A binder for this site on an XRE-family transcriptional regulator from Thermosipho has to solve a mixed chemical problem. Leucine, isoleucine and methionine side chains lie among lysines and an arginine, on helices and their adjoining loops. Covering the greasy groups is useful, but burying a charge without a partner is costly.

Target sequence: MTLRELREKKMLTQQQLAKLIGVTQRTISAYEIGQAKPSLDVAIRLAKALGVSVEDVFEAWVEGKSSQSPSE

Starting nanobody: QVQLQESGGGSVQAGGSLTLSCAASGYTSSIVLLGWFRQAPGKENEGVAAIDVGDGSTTYADSVKGRFTISRDNAKDTVYLRMNSLKPEDTAIYYCASLGFDSSLDLFGWYWGQGTQVTVSS

A model of the two together, with the target as the first chain:
Amino acid sequence: MTLRELREKKMLTQQQLAKLIGVTQRTISAYEIGQAKPSLDVAIRLAKALGVSVEDVFEAWVEGKSSQSPSE
Amino acid sequence: QVQLQESGGGSVQAGGSLTLSCAASGYTSSIVLLGWFRQAPGKENEGVAAIDVGDGSTTYADSVKGRFTISRDNAKDTVYLRMNSLKPEDTAIYYCASLGFDSSLDLFGWYWGQGTQVTVSS
């Protein structure tokens, strides 16, 4: 399950999640597509807001990064 | 401590309507999101509708858009889910849930009700 799917499962918009964890909406978008990696402290805040473990957040970040269509 | 109590569940025929309510009690000064989630037999819990306590904005699952409406009574800390045009696929246990922030612990927390059964017969 990707970070986007975890967020949507909890009925949170990118803007709402950004507000909760103290980042911009653009930063949430970047995490979801794997363009940025959350720091440990941000990953813990994500885990709490999403109701999952920090390990789940990392696995979800990896899955979202891997599910981006690679270009040649 | 936050307590959530659902009511309004029951059985209806397809095409029918129900309104669920959820009363929040206890320490609720830090609630940031209130919403409804459901779990059908053999399926994972899924979000249905939610309302942001601060700005009143609403979010709906695609499967319920246009049929379900979430609203909130600010004075009573009560949230409602009006369900119209019900389908057998809407059959599930419906849970009220809240996301709260405990400023003394600097922690978010999810709180869940006990659930109320909604059954839609074809």
């Amino acid at each position: 399950m990707t970070l986007r799917e975890l967020r949507e499962k909890k009925m949170l918009t990118q803007q709402q999640l950004a507000k909760l964890i103290g980042v911009t909406q653009r930063t949430i978008s970047a995490y979801e597509i794997g363009q940025a990696k959350p720091s440990l402290d941000v990953a813990i805040r994500l885990a709490k807001a999403l109701g999952v473990s920090v390990e789940d957040v990392f696995e979800a970040w990896v899955e979202g990064k891997s599910s981006q269509s690679p270009s040649e | 401590q936050v307590q959530l109590q659902e009511s309004g569940g029951g059985s209806v025929q397809a095409g029918g309507s129900l309104t669920l309510s959820c009363a929040a009690s206890g320490y609720t000064s830090s609630i940031v999101l209130l919403g409804w989630f459901r779990q059908a037999p053999g399926k994972e819990n899924e979000g249905v509708a939610a309302i942001d306590v601060g700005d009143g904005s609403t979010t709906y699952a695609d499967s319920v858009k246009g049929r379900f409406t979430i609203s909130r009574d600010n004075a009573k800390d009560t949230v409602y889910l009006r369900m119209n045009s019900l389908k057998p696929e809407d059959t599930a246990i419906y849970y009220c849930a809240s996301l709260g922030f405990d400023s003394s612990l600097d922690l978010f927390g999810w709180y869940w009700g006990q659930g109320t059964q909604v059954t839609v017969s074809s």

Numbering runs sequentially along each chain, with no antibody scheme, and all mutations are in the nanobody. The structures and binding effects described here may be plausible, but they are computed and have not been measured.

At the start, the nanobody's Phe37, Ala50 and Thr59 surround target Met11, while its Glu44 pairs with target Lys9. Each mutant is compared with the baseline, the best design up to that point.

## Mutant 1: V32A

V32A, in CDR1, is predicted to be advantageous. Valine rests against target Leu20, and alanine keeps that contact with less bulk, so a small side chain may fit more comfortably here. This mutant becomes the baseline.

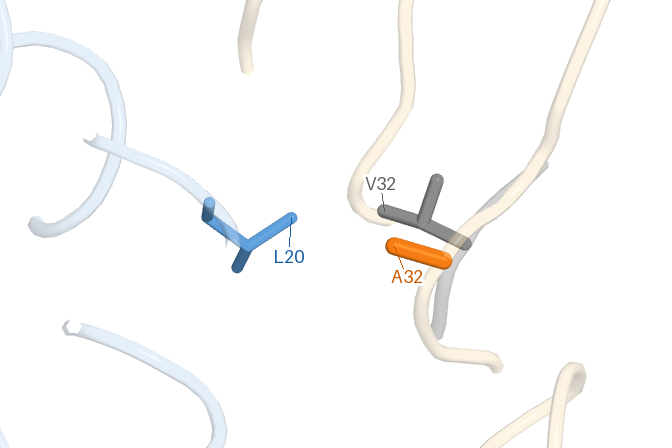
V32A beside target Leu20, with the old side chain gray, the new one orange and the target blue. The close-ups each come from a single predicted structure, whose polar contacts are dashed; a bond that most other predictions lack is treated as absent in the text.

## Mutant 2: A50L, W110L

A50L with W110L is predicted to be severely damaging, and no reliable complex emerges. In the baseline, CDR2's Ala50 touches target Met11, while CDR3's Trp110 lies against target Lys10 and hydrogen-bonds to the backbone of target Ala49. Leucine cannot make that bond at 110 and may crowd position 50.

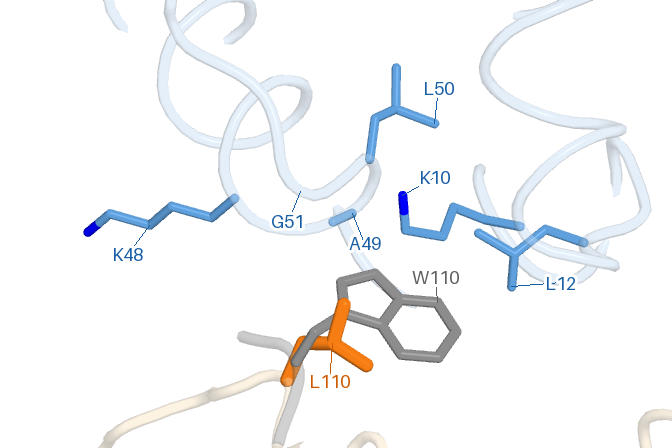
W110L laid onto the earlier pose, near target Lys10 and Ala49.

## Mutant 3: L33K, S57G

The mutant carrying L33K and S57G is expected to be a much weaker binder, with no dependable pose. CDR1's Leu33 only grazes target Lys10, Met11, Leu12 and Gln16, and CDR2's Ser57 just brushes that glutamine. Lysine may be unwelcome beside a partly greasy, already positive patch, though the glycine could contribute.

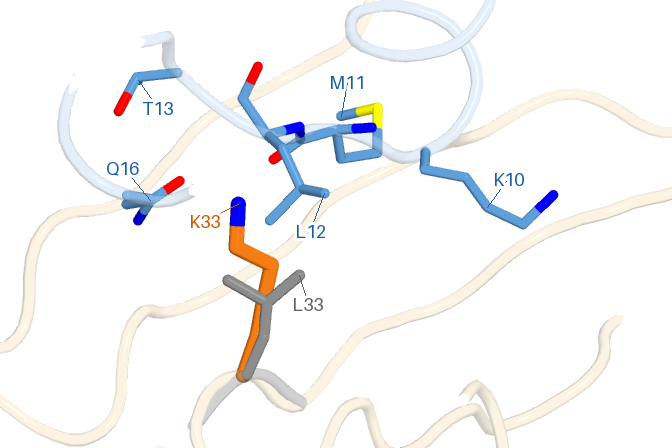
L33K laid onto the earlier pose, near target Lys10, Met11, Leu12 and Gln16.

## Mutant 4: L33G, D52G

Together, L33G and D52G are predicted to bind far worse. The model cannot place this mutant with confidence. The glycines remove both Leu33's light contacts and the side chain of CDR2's Asp52, which hydrogen-bonds to target Gln16, and they may also loosen the loops.

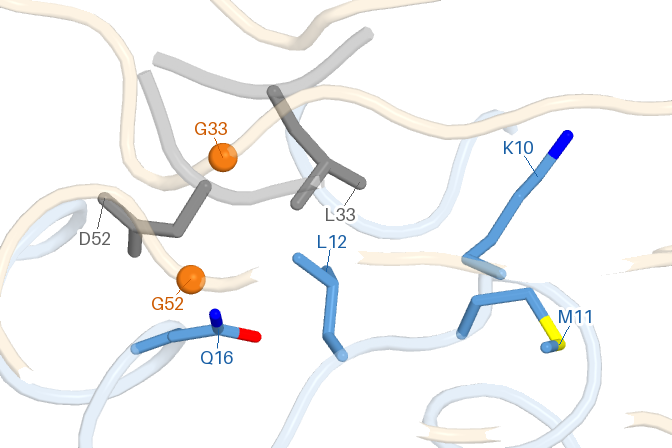
L33G and D52G with target Lys10, Met11, Leu12 and Gln16.

## Mutant 5: A32I, L99Y

Combining A32I and L99Y is predicted to be strongly deleterious, leaving the binding mode uncertain. Ala32 meets target Leu20, and CDR3's Leu99 sits against target Leu12 and Leu20. Both replacements add bulk near the same leucine, so overcrowding is a plausible cause.

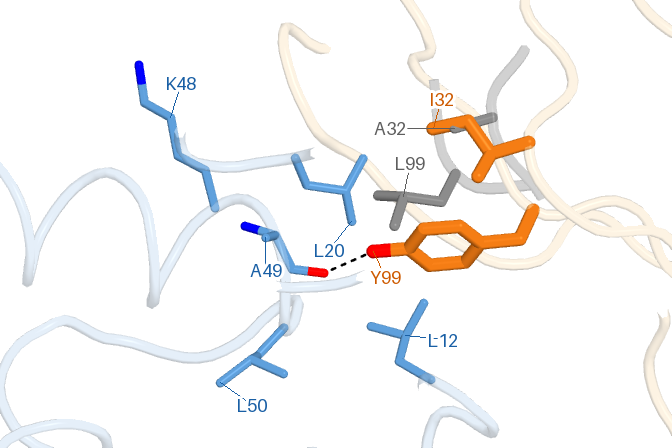
L99Y and A32I near target Leu12, Leu20 and Ala49.

## Mutant 6: L33I

L33I is predicted to be neutral. Isoleucine settles against target Leu12, where leucine makes only glancing contact, but this brings no clear benefit. The two isomers seem interchangeable here, and the baseline keeps Leu33.

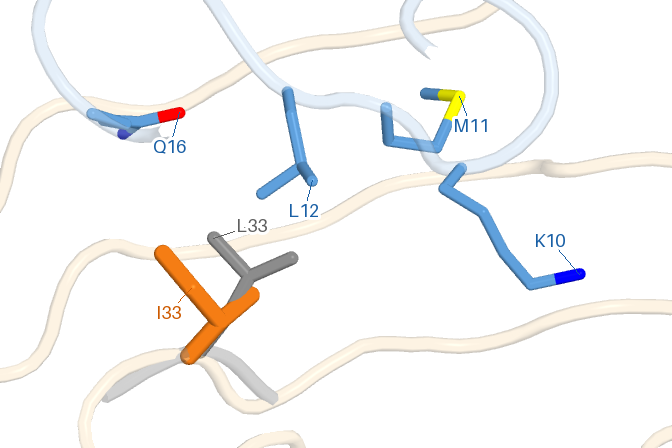
L33I beside target Lys10, Met11, Leu12 and Gln16.

## Mutant 7: F101M, F108M

The CDR3 pair F101M and F108M is predicted to stabilize the complex. Phe101 has no consistent target contact, whereas Met101 brushes target Leu20. Position 108 shifts from target Leu20 and Ala49 to Lys48 and Ala49. Flexible methionines may follow the helical surface better than rigid rings, although neither can be credited alone. Both join the baseline.

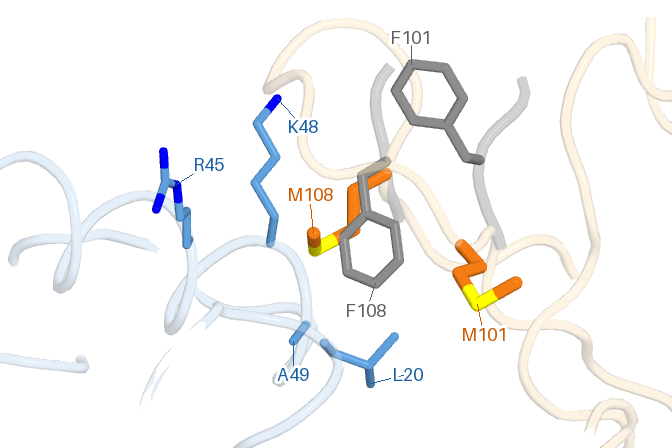
F108M and F101M with target Leu20, Arg45, Lys48 and Ala49.

## Mutant 8: L33Y, D52P

With L33Y and D52P, the nanobody is expected to be a weaker binder. Tyr33 keeps the contact with target Leu12 and hydrogen-bonds to the backbone of target Lys10. Pro52 merely leans on target Gln16, giving up aspartate's hydrogen bond there and the salt bridge it makes to target Lys19 in this baseline.

Elsewhere, the nanobody's Ser57 bonds to target Gln16 and its Trp110 to the backbone of target Lys48, but its Phe37 and Ala50 lose target Met11. The new hydrogen bonds apparently do not repay the losses.

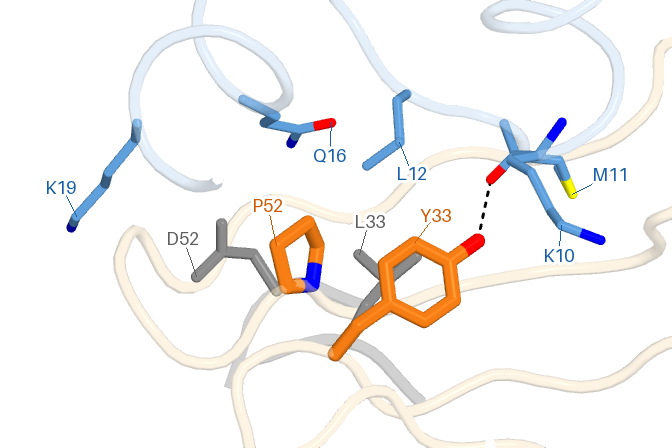
L33Y and D52P with target Lys10, Met11, Leu12, Gln16 and Lys19.

## Mutant 9: L33F, L99W

L33F plus L99W is predicted to destabilize the complex greatly, and no convincing arrangement is found. Both original leucines touch target Leu12, with Leu99 also reaching target Ala49. Two aromatic side chains may be too much for this shared space.

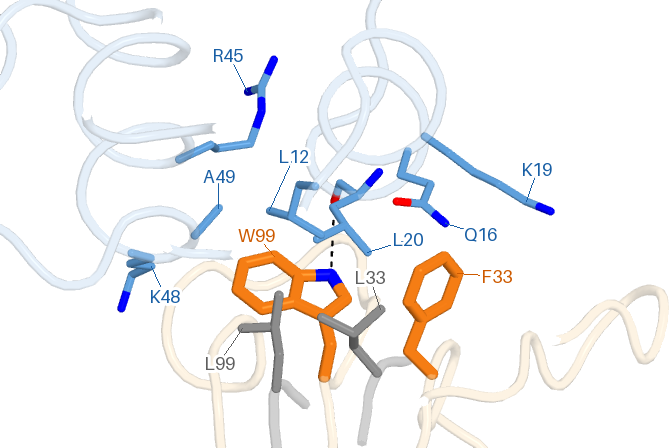
L99W and L33F near target Leu12, Leu20 and Ala49.

## Mutant 10: L33F, G109L

Pairing L33F with G109L is predicted to be damaging. Phe33 retains target Leu12 and adds Met11, while CDR3's Leu109 loses glycine's faint contact with target Lys48. These contacts do not readily explain the decline, though replacing glycine might strain the loop.

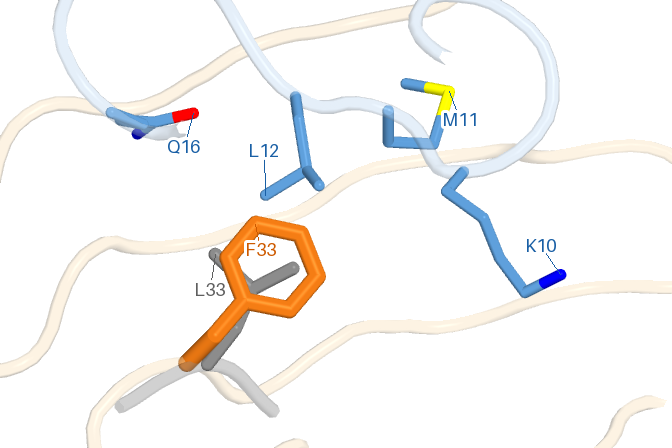
L33F beside target Lys10, Met11, Leu12 and Gln16.

## Mutant 11: L99R, S103Y

The CDR3 mutations L99R and S103Y are predicted to be highly deleterious, yielding no trustworthy pose. Arginine puts a charge where leucine meets the nonpolar target residues Leu12 and Ala49, a likely mismatch. Ser103 has no regular target contact, so the tyrosine's role is unclear.

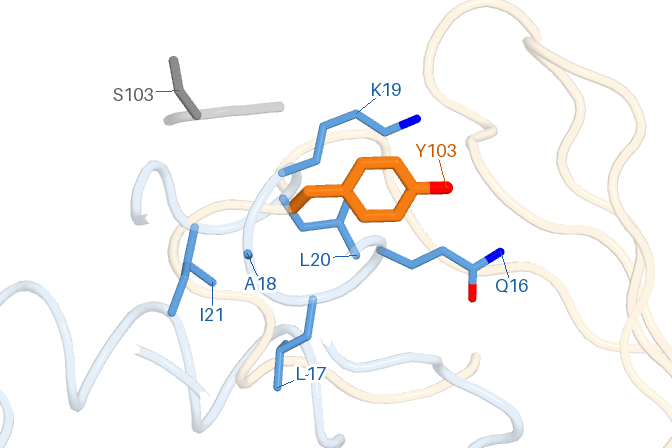
S103Y laid onto the earlier pose, near target Gln16 through Ile21.

## Mutant 12: L33R, W110L

A nanobody with L33R and W110L is predicted to bind much worse, and its position on the target is unresolved. Arginine replaces a hydrophobic partner of target Leu12. Leucine again removes the indole that covers target Lys10 and bonds to target Ala49. Either change could be responsible.

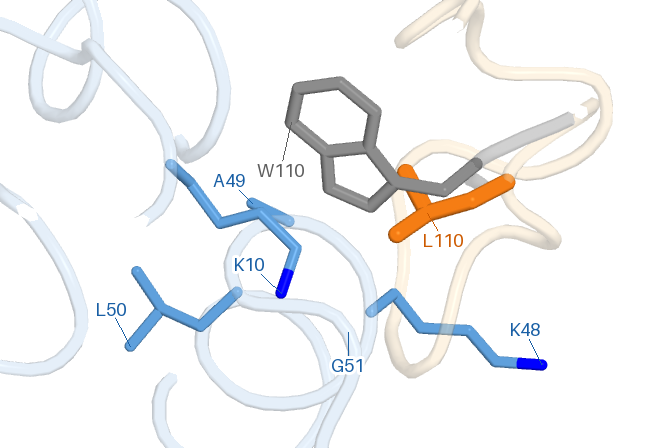
W110L laid onto the earlier pose, with target Lys10 and Lys48 through Gly51.

## Mutant 13: A32I, T59F

A32I with T59F is predicted to be very damaging. Isoleucine, like the alanine in this baseline, only skims target Leu20, and phenylalanine keeps CDR2's contact with target Met11. However, the nanobody's Asp52 loses its salt bridge to target Lys19. The added bulk may shift the loops without gaining new partners.

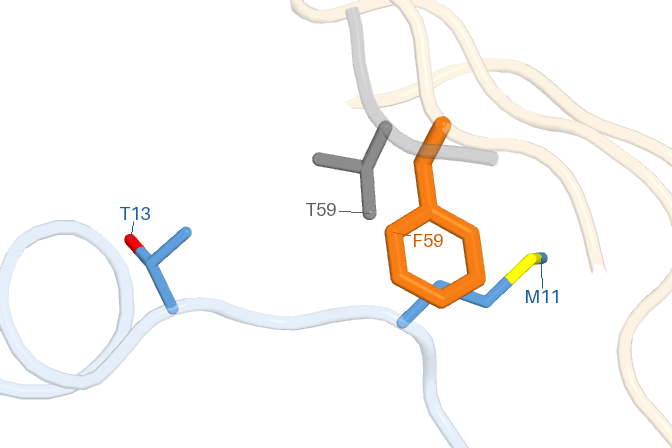
T59F beside target Met11 and Thr13.

## Mutant 14: S57T, W110F

S57T and W110F together are expected to give a far weaker binder, which the model cannot dock reliably. Threonine is a modest change at a position that hardly reaches target Gln16. Phenylalanine stays aromatic but lacks tryptophan's NH donor for the backbone of target Ala49, making it the likelier cause.

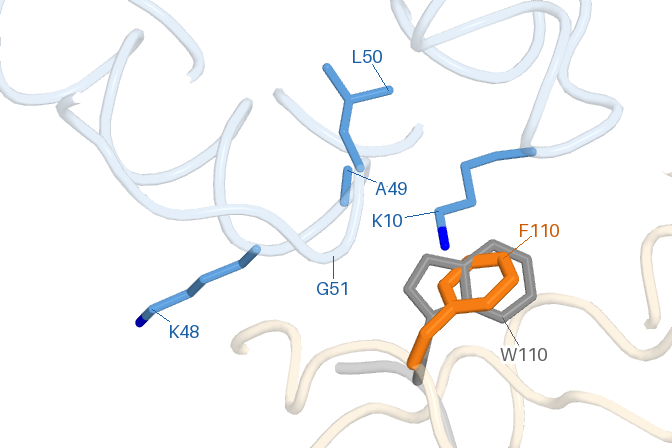
W110F near target Lys10, Lys48 and Ala49.

## Mutant 15: D52T, W110Q

The combination of D52T and W110Q is predicted to destabilize the complex severely, with no well-defined pose remaining. Threonine lacks the charge that pairs Asp52 with target Lys19. Glutamine can donate a hydrogen bond but offers no broad ring to target Lys10, so polarity alone may not replace either residue.

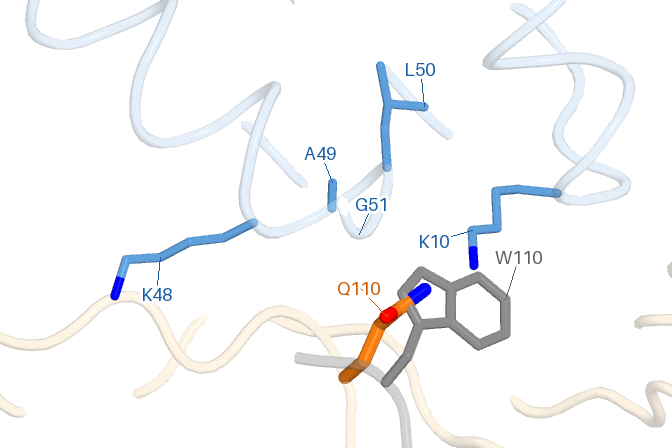
W110Q near target Lys10, Lys48 and Ala49.

## Mutant 16: S29D, G100S

S29D in CDR1 with G100S in CDR3 is predicted to be beneficial. Neither position has a lasting target contact before or after, but the nanobody's Met101 gains one with target Ala49. Serine might steady CDR3, or aspartate might complement the site's positive charge from a distance; the contacts cannot settle this. Both mutations enter the baseline.

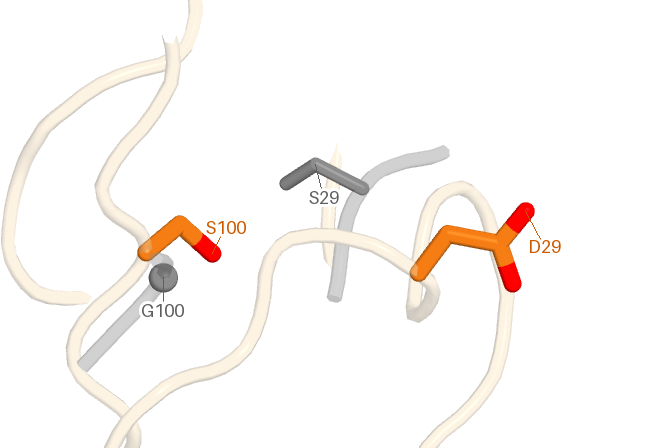
S29D and G100S, with no target residue close enough to be drawn.

## Mutant 17: L33M, M101W

With L33M and M101W, the design is predicted to bind worse. Met33 keeps target Leu12 and adds Gln16, but Trp101 abandons methionine's contacts with target Leu20 and Ala49. The nanobody's Leu105 also loses target Ile44, and its Leu107 takes over from Met108 on target Lys48. The large ring may be rearranging CDR3.

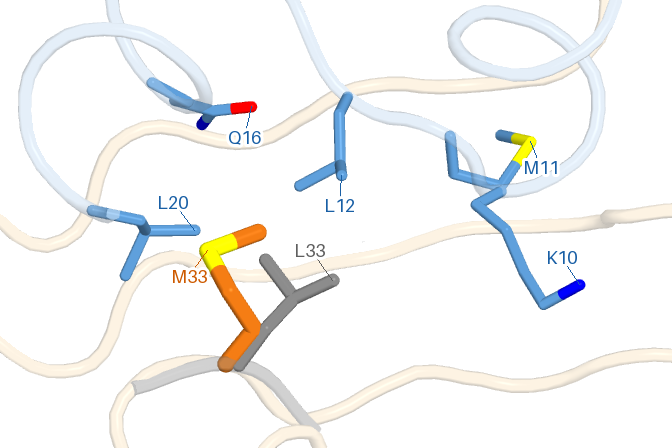
L33M near target Leu12, Gln16 and Leu20.

## Mutant 18: M101L, M108Y

M101L with M108Y is predicted to be markedly deleterious. Leu101 keeps target Leu20 but loses Ala49, while Tyr108 keeps target Lys48 but loses Arg45. The nanobody's Leu105 again leaves target Ile44. Branched and aromatic side chains seem to span this surface less well than the methionine pair.

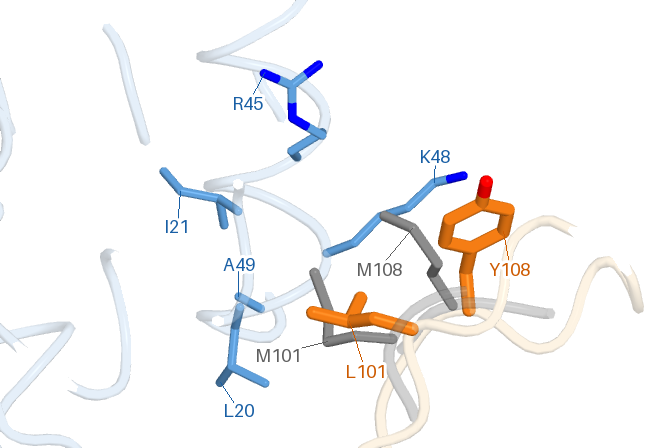
M108Y and M101L with target Leu20, Arg45, Lys48 and Ala49.

## What the target wants

The best design overall is mutant 16, which carries S29D, V32A, G100S, F101M and F108M. It has a confidently modelled interface and is predicted to bind far better than the starting nanobody.

Final sequence: QVQLQESGGGSVQAGGSLTLSCAASGYTDSIALLGWFRQAPGKENEGVAAIDVGDGSTTYADSVKGRFTISRDNAKDTVYLRMNSLKPEDTAIYYCASLSMDSSLDLMGWYWGQGTQVTVSS

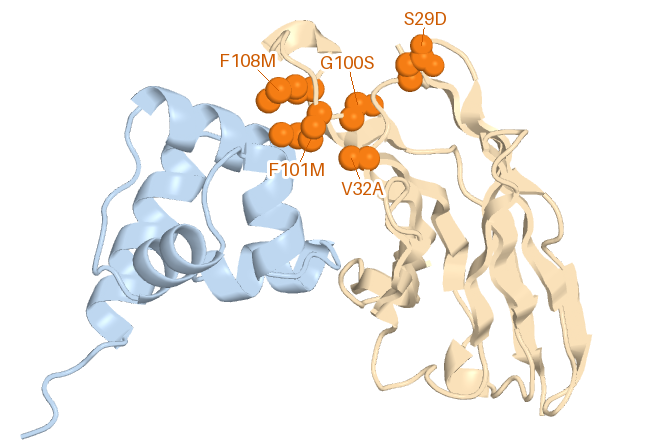
The final complex, with the target pale blue, the nanobody pale orange and side chains that differ from the start as orange spheres.

The predictions favor aliphatic, closely fitting cover for the target's hydrophobic patch: a small alanine at nanobody position 32, leucine or isoleucine at 33 against target Leu12, and leucine at 99 against target Leu12 and Ala49. They also favor flexible methionines at 101 and 108, the first spanning target Leu20 and Ala49 and the second lying along target Arg45 and Lys48. Nanobody Leu105 adds cover for target Ile44, and Phe37, Ala50 and Thr59 enclose target Met11.

The polar partners to keep are nanobody Asp52, for target Gln16 and Lys19, and Trp110, whose ring covers target Lys10 while its NH reaches the backbone of target Ala49. Framework Glu44 pairs with target Lys9 in the model, though it is never varied.

The predictions argue against positive charge or aromatic rings at 33 and 99, extra bulk at 32, rings at 101 and 108, and replacing Asp52 or Trp110. Most of this evidence comes from paired mutations, so the advice for any single position remains an inference.